User: The target is the calponin-homology (CH) domain of human dystrophin.

Target sequence: DVQKKTFTKWVNAQFSKFGKQHIENLFSDLQDGRRLLDLLEGLTGQKLPKEKGSTRVHALNNVNKALRVLQNNNVDLVNIGSTDIVDGNHKLTLGLIWNIILHWQ

Starting minibinder: SPPLTPEEKAMTKEHEKEFGKWVADHSKFPIKQIRKALKGNPGKAEAMVKKFQDKAARWVEYMKPTIAAVARDDVAEMRRQ

Predicted structure:
């Protein structure tokens, strides 16, 4: 799956720039929304506090915050919901990352 | 980085083809949204579609070194099996 591998390398290149730890699995490592907030924090320069807990509700809140940041930056992902990311949906997670790449590349 | 071997070059070409097909397929929705948003101004809609397609093409070029790195990793993994 070349898309998973290339998008993972792109995300990790950003994390290297931001001094953040790399991810290993694009689909599982974004499920709690914490690394997505890390990515957007580096890309936007905006501080994006994470939920302090690790329940499903906390993950949904993190991803919802990320989606709001994207919307505020004119990246409207009407077909992608926070549950899709928290559930690790491969197609929709790739779509999310692709829209981030297109906007900020 | 060291130059790609012939095996790595072949894998890179396959990965570039797959990557390009993925981008083309996933450009359909954004293009549809542009045309929907600018339905009253088709000249502007097509100009914006072209601008989007040009951006996507530039991104594919930008990603080629990364695609090659993935191809190198994949060849190494195949050899371990």
């Amino acid at each position: 799956d070349v898309q998973k591998k290339t998008f993972t390398k792109w995300v990790n290149a950003q994390f290297s720039k931001f001094g953040k730890q790399h991810i290993e699995n694009l689909f599982s490592d974004l499920q709690d929304g914490r690394r997505l907030l890390d990515l957007l924090e580096g890309l936007t320069g905006q501080k994006l506090p994470k939920e302090k807990g690790s329940t499903r509700v906390h993950a949904l809140n993190n991803v919802n915050k990320a989606l709001r940041v994207l919307q505020n930056n004119n990246v409207d992902l009407v077909n992608i919901g926070s549950t899709d990311i928290v559930d690790g949906n491969h197609k929709l997670t790739l779509g999310l990352i692709w829209n981030i790449i297109l906007h900020w590349q | 980085s060291p130059p790609l071997t012939p095996e790595e070059k072949a894998m890179t070409k396959e990965h570039e083809k797959e990557f390009g097909k993925w981008v083309a397929d996933h450009s359909k929705f954004p293009i549809k949204q542009i045309r929907k948003a600018l339905k009253g101004n088709p000249g502007k809609a097509e100009a914006m579609v072209k601008k989007f397609q040009d951006k996507a093409a530039r991104w594919v070029e930008y990603m080629k070194p990364t695609i090659a790195a993935v191809a190198r990793d994949d060849v190494a993994e195949m050899r371990r099996q």

Expert: Nothing here is measured; all structures and effects on binding are a model's predictions.

User: Binder Phe29 rests against target Asn79, while binder Lys55 touches target Leu102 and hydrogen-bonds to its backbone. Is p.Phe29Val/p.Lys55Phe enhancing, neutral or detrimental for predicted affinity?

Expert: Detrimental, so the starting design remains the incumbent. Val29 finds no steady partner, and Phe55 touches target Leu102 and Gln105 without the hydrogen bond. Binder Phe19, Trp22 and His26 also lose contacts. These losses may explain the decline, but neither mutation can be blamed alone.

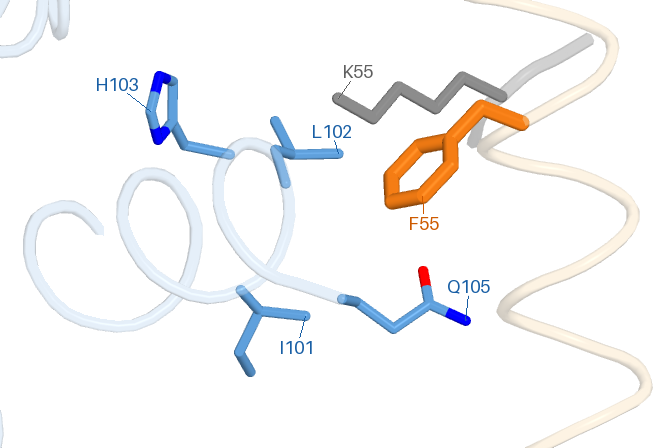
Binder p.Lys55Phe, with the old side chain gray, the new one orange, and target Ile101, Leu102, His103 and Gln105 blue. Throughout, dashed lines are the polar contacts of just the one model drawn; some don't hold up in repeat predictions, and the text doesn't count them.

User: His26, in the binder's first helix, lies against target Trp98. Is binding lower or higher after p.His26Tyr?

Expert: Higher, by prediction, and this design becomes the incumbent. Tyr26 keeps target Trp98, reaches Gly95 and hydrogen-bonds to Asn99. The larger ring probably covers this helical surface better.

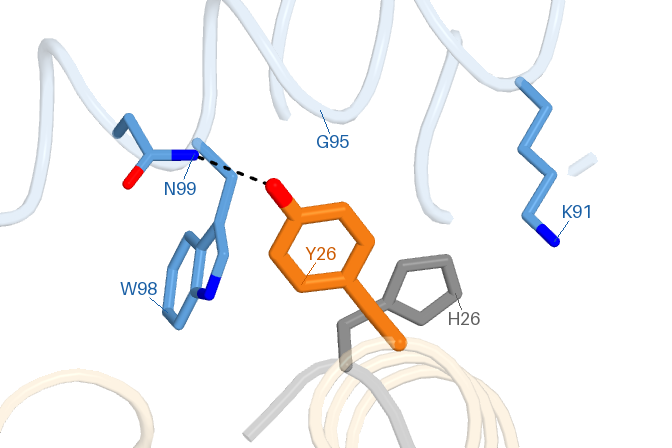
Binder p.His26Tyr with target Lys91, Gly95, Trp98 and Asn99.

User: Would p.Tyr26Phe, removing the hydroxyl that bonds to target Asn99, hurt the binder's grip?

Expert: No, predicted binding holds steady, and the incumbent keeps Tyr26. Phe26 still covers target Gly95 and Trp98, suggesting that the ring matters more than the hydrogen bond.

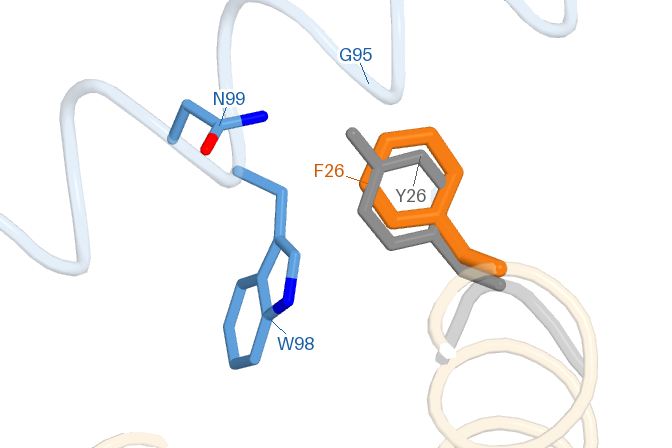
Binder p.Tyr26Phe with target Gly95, Trp98 and Asn99.

User: Tyr62, in the binder's second helix, touches target Gln105. Keep or toss p.Tyr62Ile?

Expert: Either, as modelled binding is unaffected. The incumbent stays. Ile62 also meets target Gln105, so that contact apparently needs no aromatic ring.

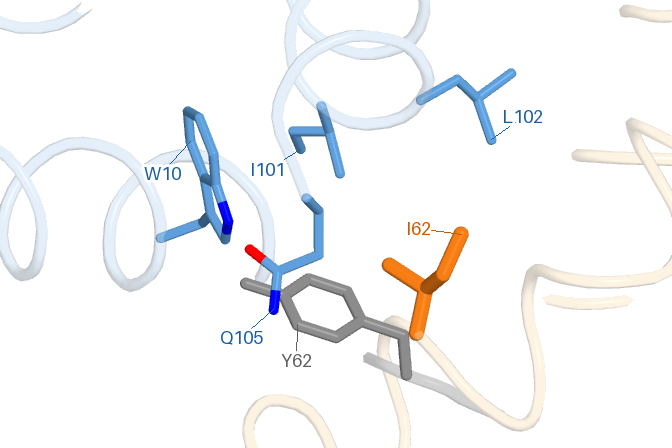
Binder p.Tyr62Ile near target Trp10, Ile101, Leu102 and Gln105.

User: Should I prioritize p.Tyr62His, at that same contact with target Gln105?

Expert: There is no particular reason to; expected binding is unchanged, and Tyr62 stays. His62 only grazes target Gln105, which suggests that this contact contributes little.

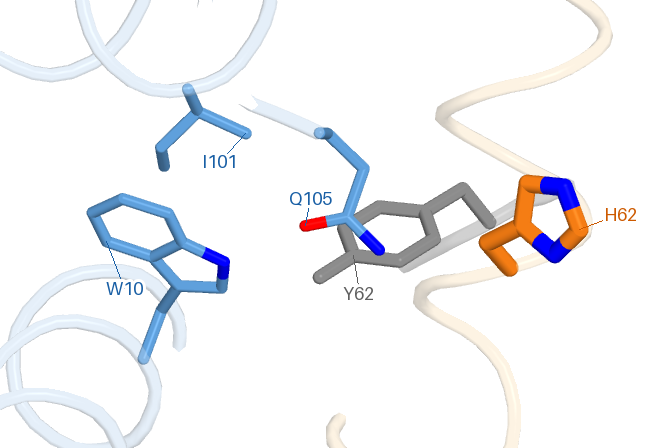
Binder p.Tyr62His near target Trp10, Ile101 and Gln105.

User: In the incumbent, Phe29 just brushes Asn79 in a target loop. Would you label p.Phe29Leu beneficial, detrimental or neutral?

Expert: Neutral in the predictions, so it is not carried forward. Leu29 meets target Asn79 just as lightly, and exchanging hydrophobic side chains at such a loose contact probably changes little.

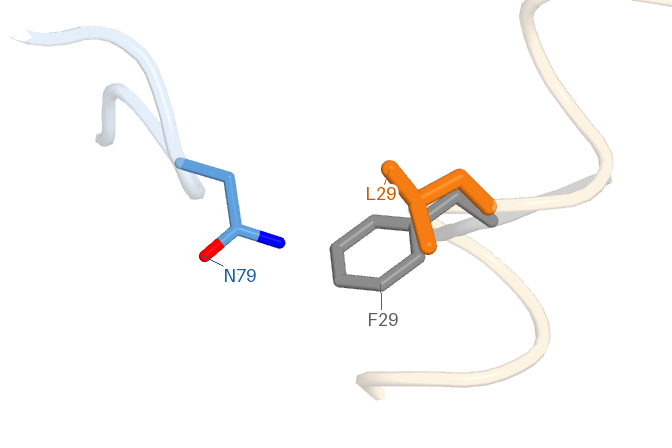
Binder p.Phe29Leu beside target Asn79.

User: Binder Tyr26 contacts target Gly95, Trp98 and Asn99, while binder Trp59 lies against target Trp98, Leu102 and Gln105. How would you classify the effect of p.Tyr26Phe/p.Trp59Gly on affinity?

Expert: Enhancing, by a large predicted margin, and both mutations enter the incumbent. Phe26 retains target Gly95 and Trp98, while Gly59 scarcely reaches the tryptophan's former partners. Since p.Tyr26Phe alone is neutral, the gain likely comes from p.Trp59Gly, though that is seen only alongside Phe26. Contacts alone do not explain it; perhaps the bulky indole keeps the helix from settling against the target.

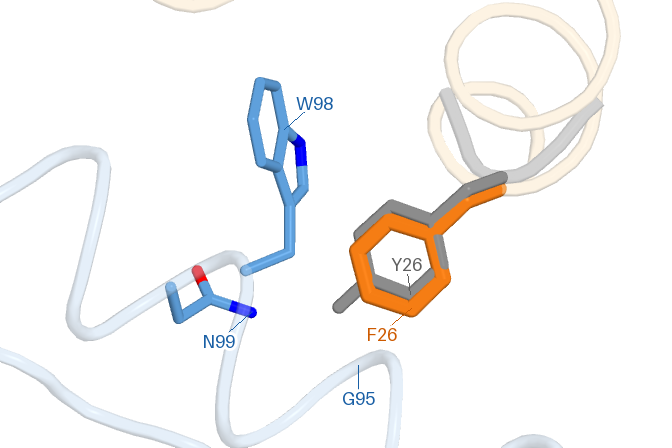
Binder p.Tyr26Phe beside target Gly95, Trp98 and Asn99.

User: Binder Phe29 now rests on target Asn79. Is binding lower or higher after p.Phe29Trp?

Expert: Neither; computed binding is essentially the same, and Phe29 stays. Trp29 spans target Val78 and Asn79, but the added loop contact may be too exposed to matter.

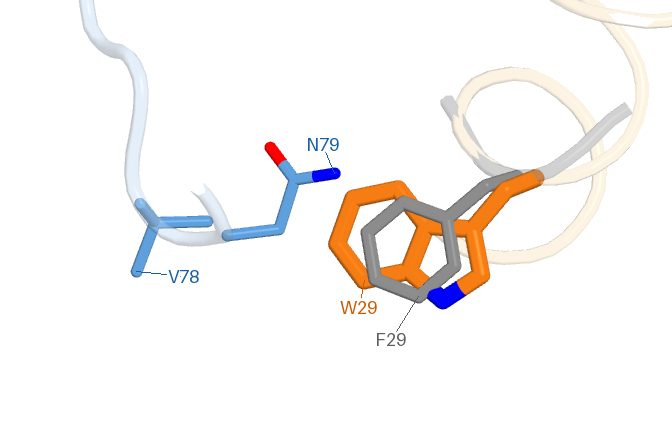
Binder p.Phe29Trp with target Val78 and Asn79.

User: Binder Lys55 touches target Leu102, and binder Thr66 touches target Thr6 and Lys9. Would p.Lys55Leu/p.Thr66Val hurt the grip?

Expert: No, binding is expected to hold, and the incumbent stands. Both replacements keep the same partners. Leucine plausibly substitutes for lysine's hydrocarbon stem, and valine closely matches threonine's shape.

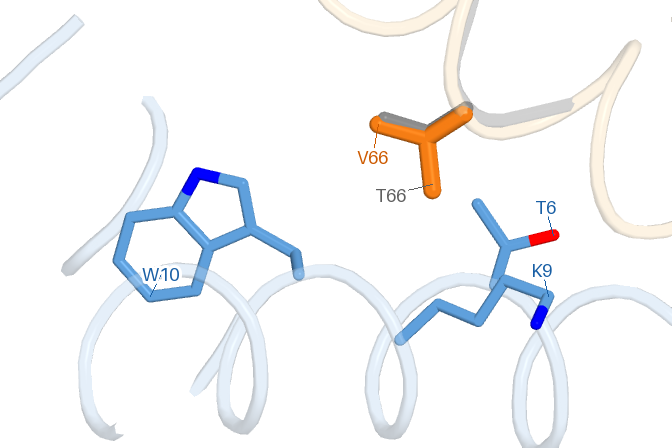
Binder p.Thr66Val with target Thr6, Lys9 and Trp10.

User: Binder Ala69 sits against target Lys9. Keep or toss p.Ala69Glu?

Expert: Either; predicted binding is unaffected, and Ala69 stays. Glu69 touches target Lys9 without forming a salt bridge, perhaps because binder Asp73 already pairs with that lysine.

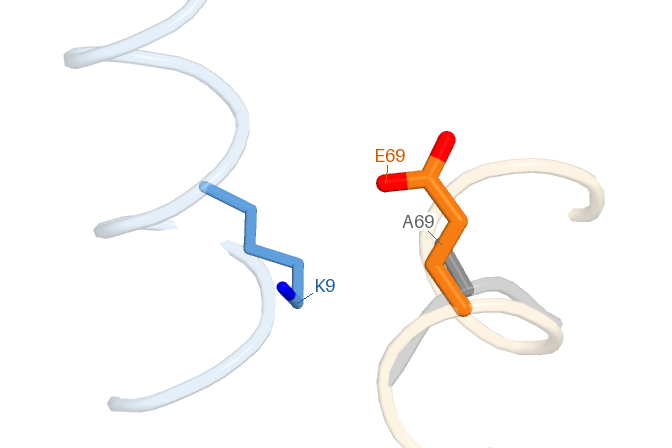
Binder p.Ala69Glu beside target Lys9.

User: Binder Gly59 only skims target Trp98, Leu102 and Gln105. Should I prioritize p.Gly59Asn?

Expert: Not particularly; modelled binding is unchanged, so the incumbent keeps glycine. Asn59 settles against target Trp98 and Leu102, while binder Lys55 loses its contact with the latter. A modest side chain seems to fit, suggesting that the earlier gain reflects shedding bulk more than any need for glycine.

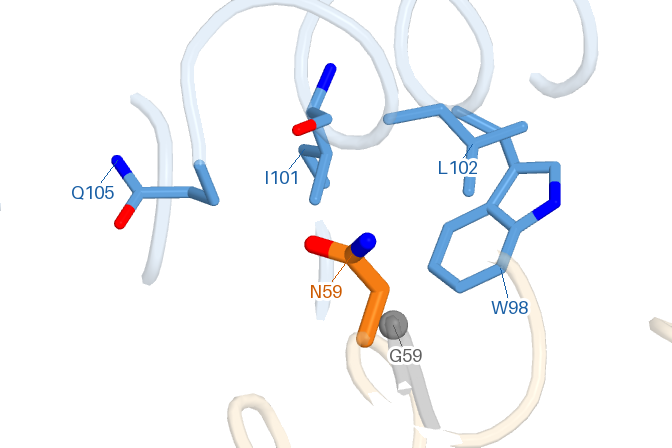
Binder p.Gly59Asn with target Trp98, Ile101, Leu102 and Gln105.

User: Binder Tyr62 now lies against target Trp10, Ile101 and Gln105, hydrogen-bonding to Trp10. Which label suits p.Tyr62Asp: beneficial, detrimental or neutral?

Expert: Neutral, by prediction, and Tyr62 remains. Asp62 gives up target Trp10 and Ile101 but touches Gln105 and makes a backbone hydrogen bond to it. Binder Val60 also reaches target Trp98, so gains may offset losses.

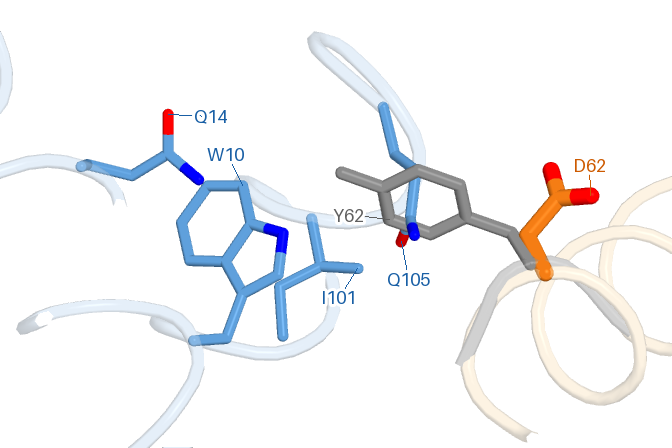
Binder p.Tyr62Asp near target Trp10, Gln14, Ile101 and Gln105.

User: Binder Val70 nestles against target Lys5, Thr6 and Lys9. Is p.Val70Asp enhancing, neutral or detrimental?

Expert: Neutral for computed affinity, leaving the incumbent in place. Asp70 keeps those neighbours and forms a salt bridge with target Lys5. The cost of stripping water from the carboxylate may cancel that attraction.

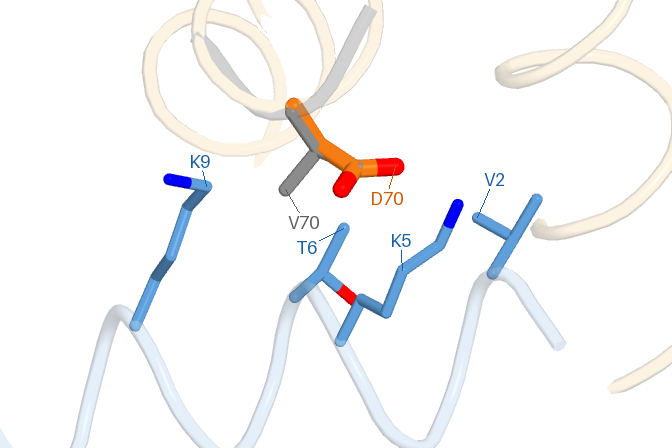
Binder p.Val70Asp with target Val2, Lys5, Thr6 and Lys9.

User: Pro30, in the binder's first helix, has no lasting contact with the target. Is binding lower or higher after p.Pro30Tyr?

Expert: Slightly higher in the predictions, making this design the incumbent. Tyr30 leans on target Val78 and hydrogen-bonds to its backbone, while binder Phe29 shifts from target Asn79 to Lys91 and Leu92. Loops often leave backbone groups free for such bonds, which may explain the gain; replacing proline could also steady the helix.

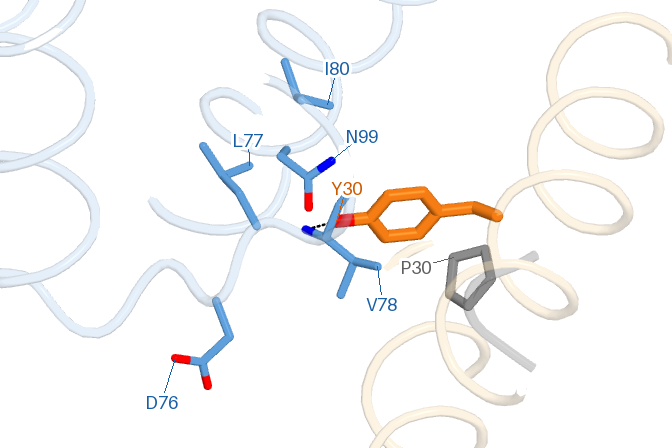
Binder p.Pro30Tyr with target Asp76, Leu77, Val78, Ile80 and Asn99.

User: Binder Trp22 contacts target Gln3, Phe7, Leu94 and Trp98. Would p.Trp22Asn hurt the grip?

Expert: No, predicted binding holds steady, though the incumbent keeps Trp22. Asn22 retains only target Gln3. Elsewhere, binder Lys51 forms a salt bridge with target Asp76, and binder Phe52 meets target Trp98. These may compensate, but the contacts do not clearly explain why losing so much packing is tolerated.

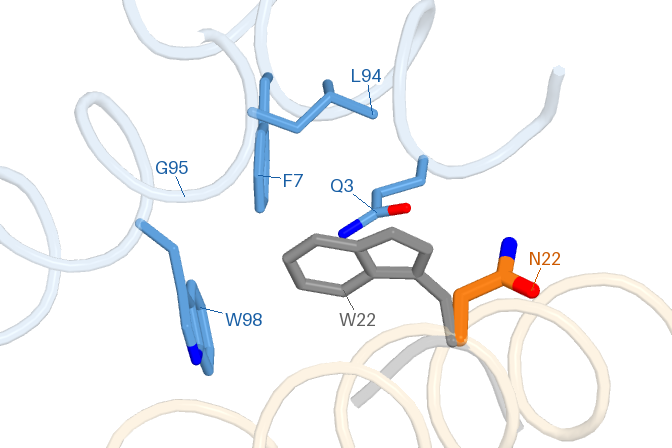
Binder p.Trp22Asn with target Gln3, Phe7, Leu94, Gly95 and Trp98.

User: Which design is best overall?

Expert: The incumbent, carrying p.His26Phe/p.Pro30Tyr/p.Trp59Gly. It is predicted to bind far better than the start, and its interface is modelled with confidence.

Final sequence: SPPLTPEEKAMTKEHEKEFGKWVADFSKFYIKQIRKALKGNPGKAEAMVKKFQDKAARGVEYMKPTIAAVARDDVAEMRRQ

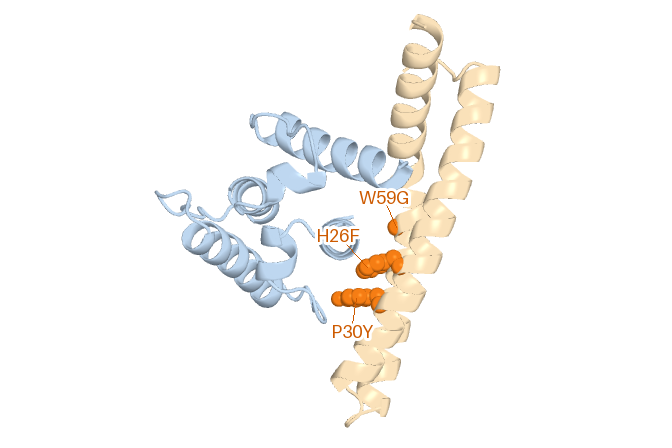
The final complex, with the target pale blue, the binder pale orange and side chains that differ from the start as orange spheres.

User: What does this target want from a binder?

Expert: The predictions favor hydrophobic cover for the target's helical surface around Phe7, Trp10 and Trp98, supplied by binder Phe19, Trp22, Val23, Phe26 and Met63. Alongside, binder Asp73 and Asp74 pair with target Lys9 and Lys5, though no mutation probes those acids.

On the binder, the favored choices are phenylalanine or tyrosine at 26, a small residue such as glycine or asparagine at 59 and, slightly, tyrosine at 30 to reach the target's Val78 loop. Binder positions 22, 62, 66, 69 and 70 tolerate the replacements tried, as 29 does leucine or tryptophan, and extra acids near the target's lysines bring no predicted gain. The predictions argue against histidine at 26, against combining Val29 with Phe55 and, most strongly, against bulky tryptophan at 59.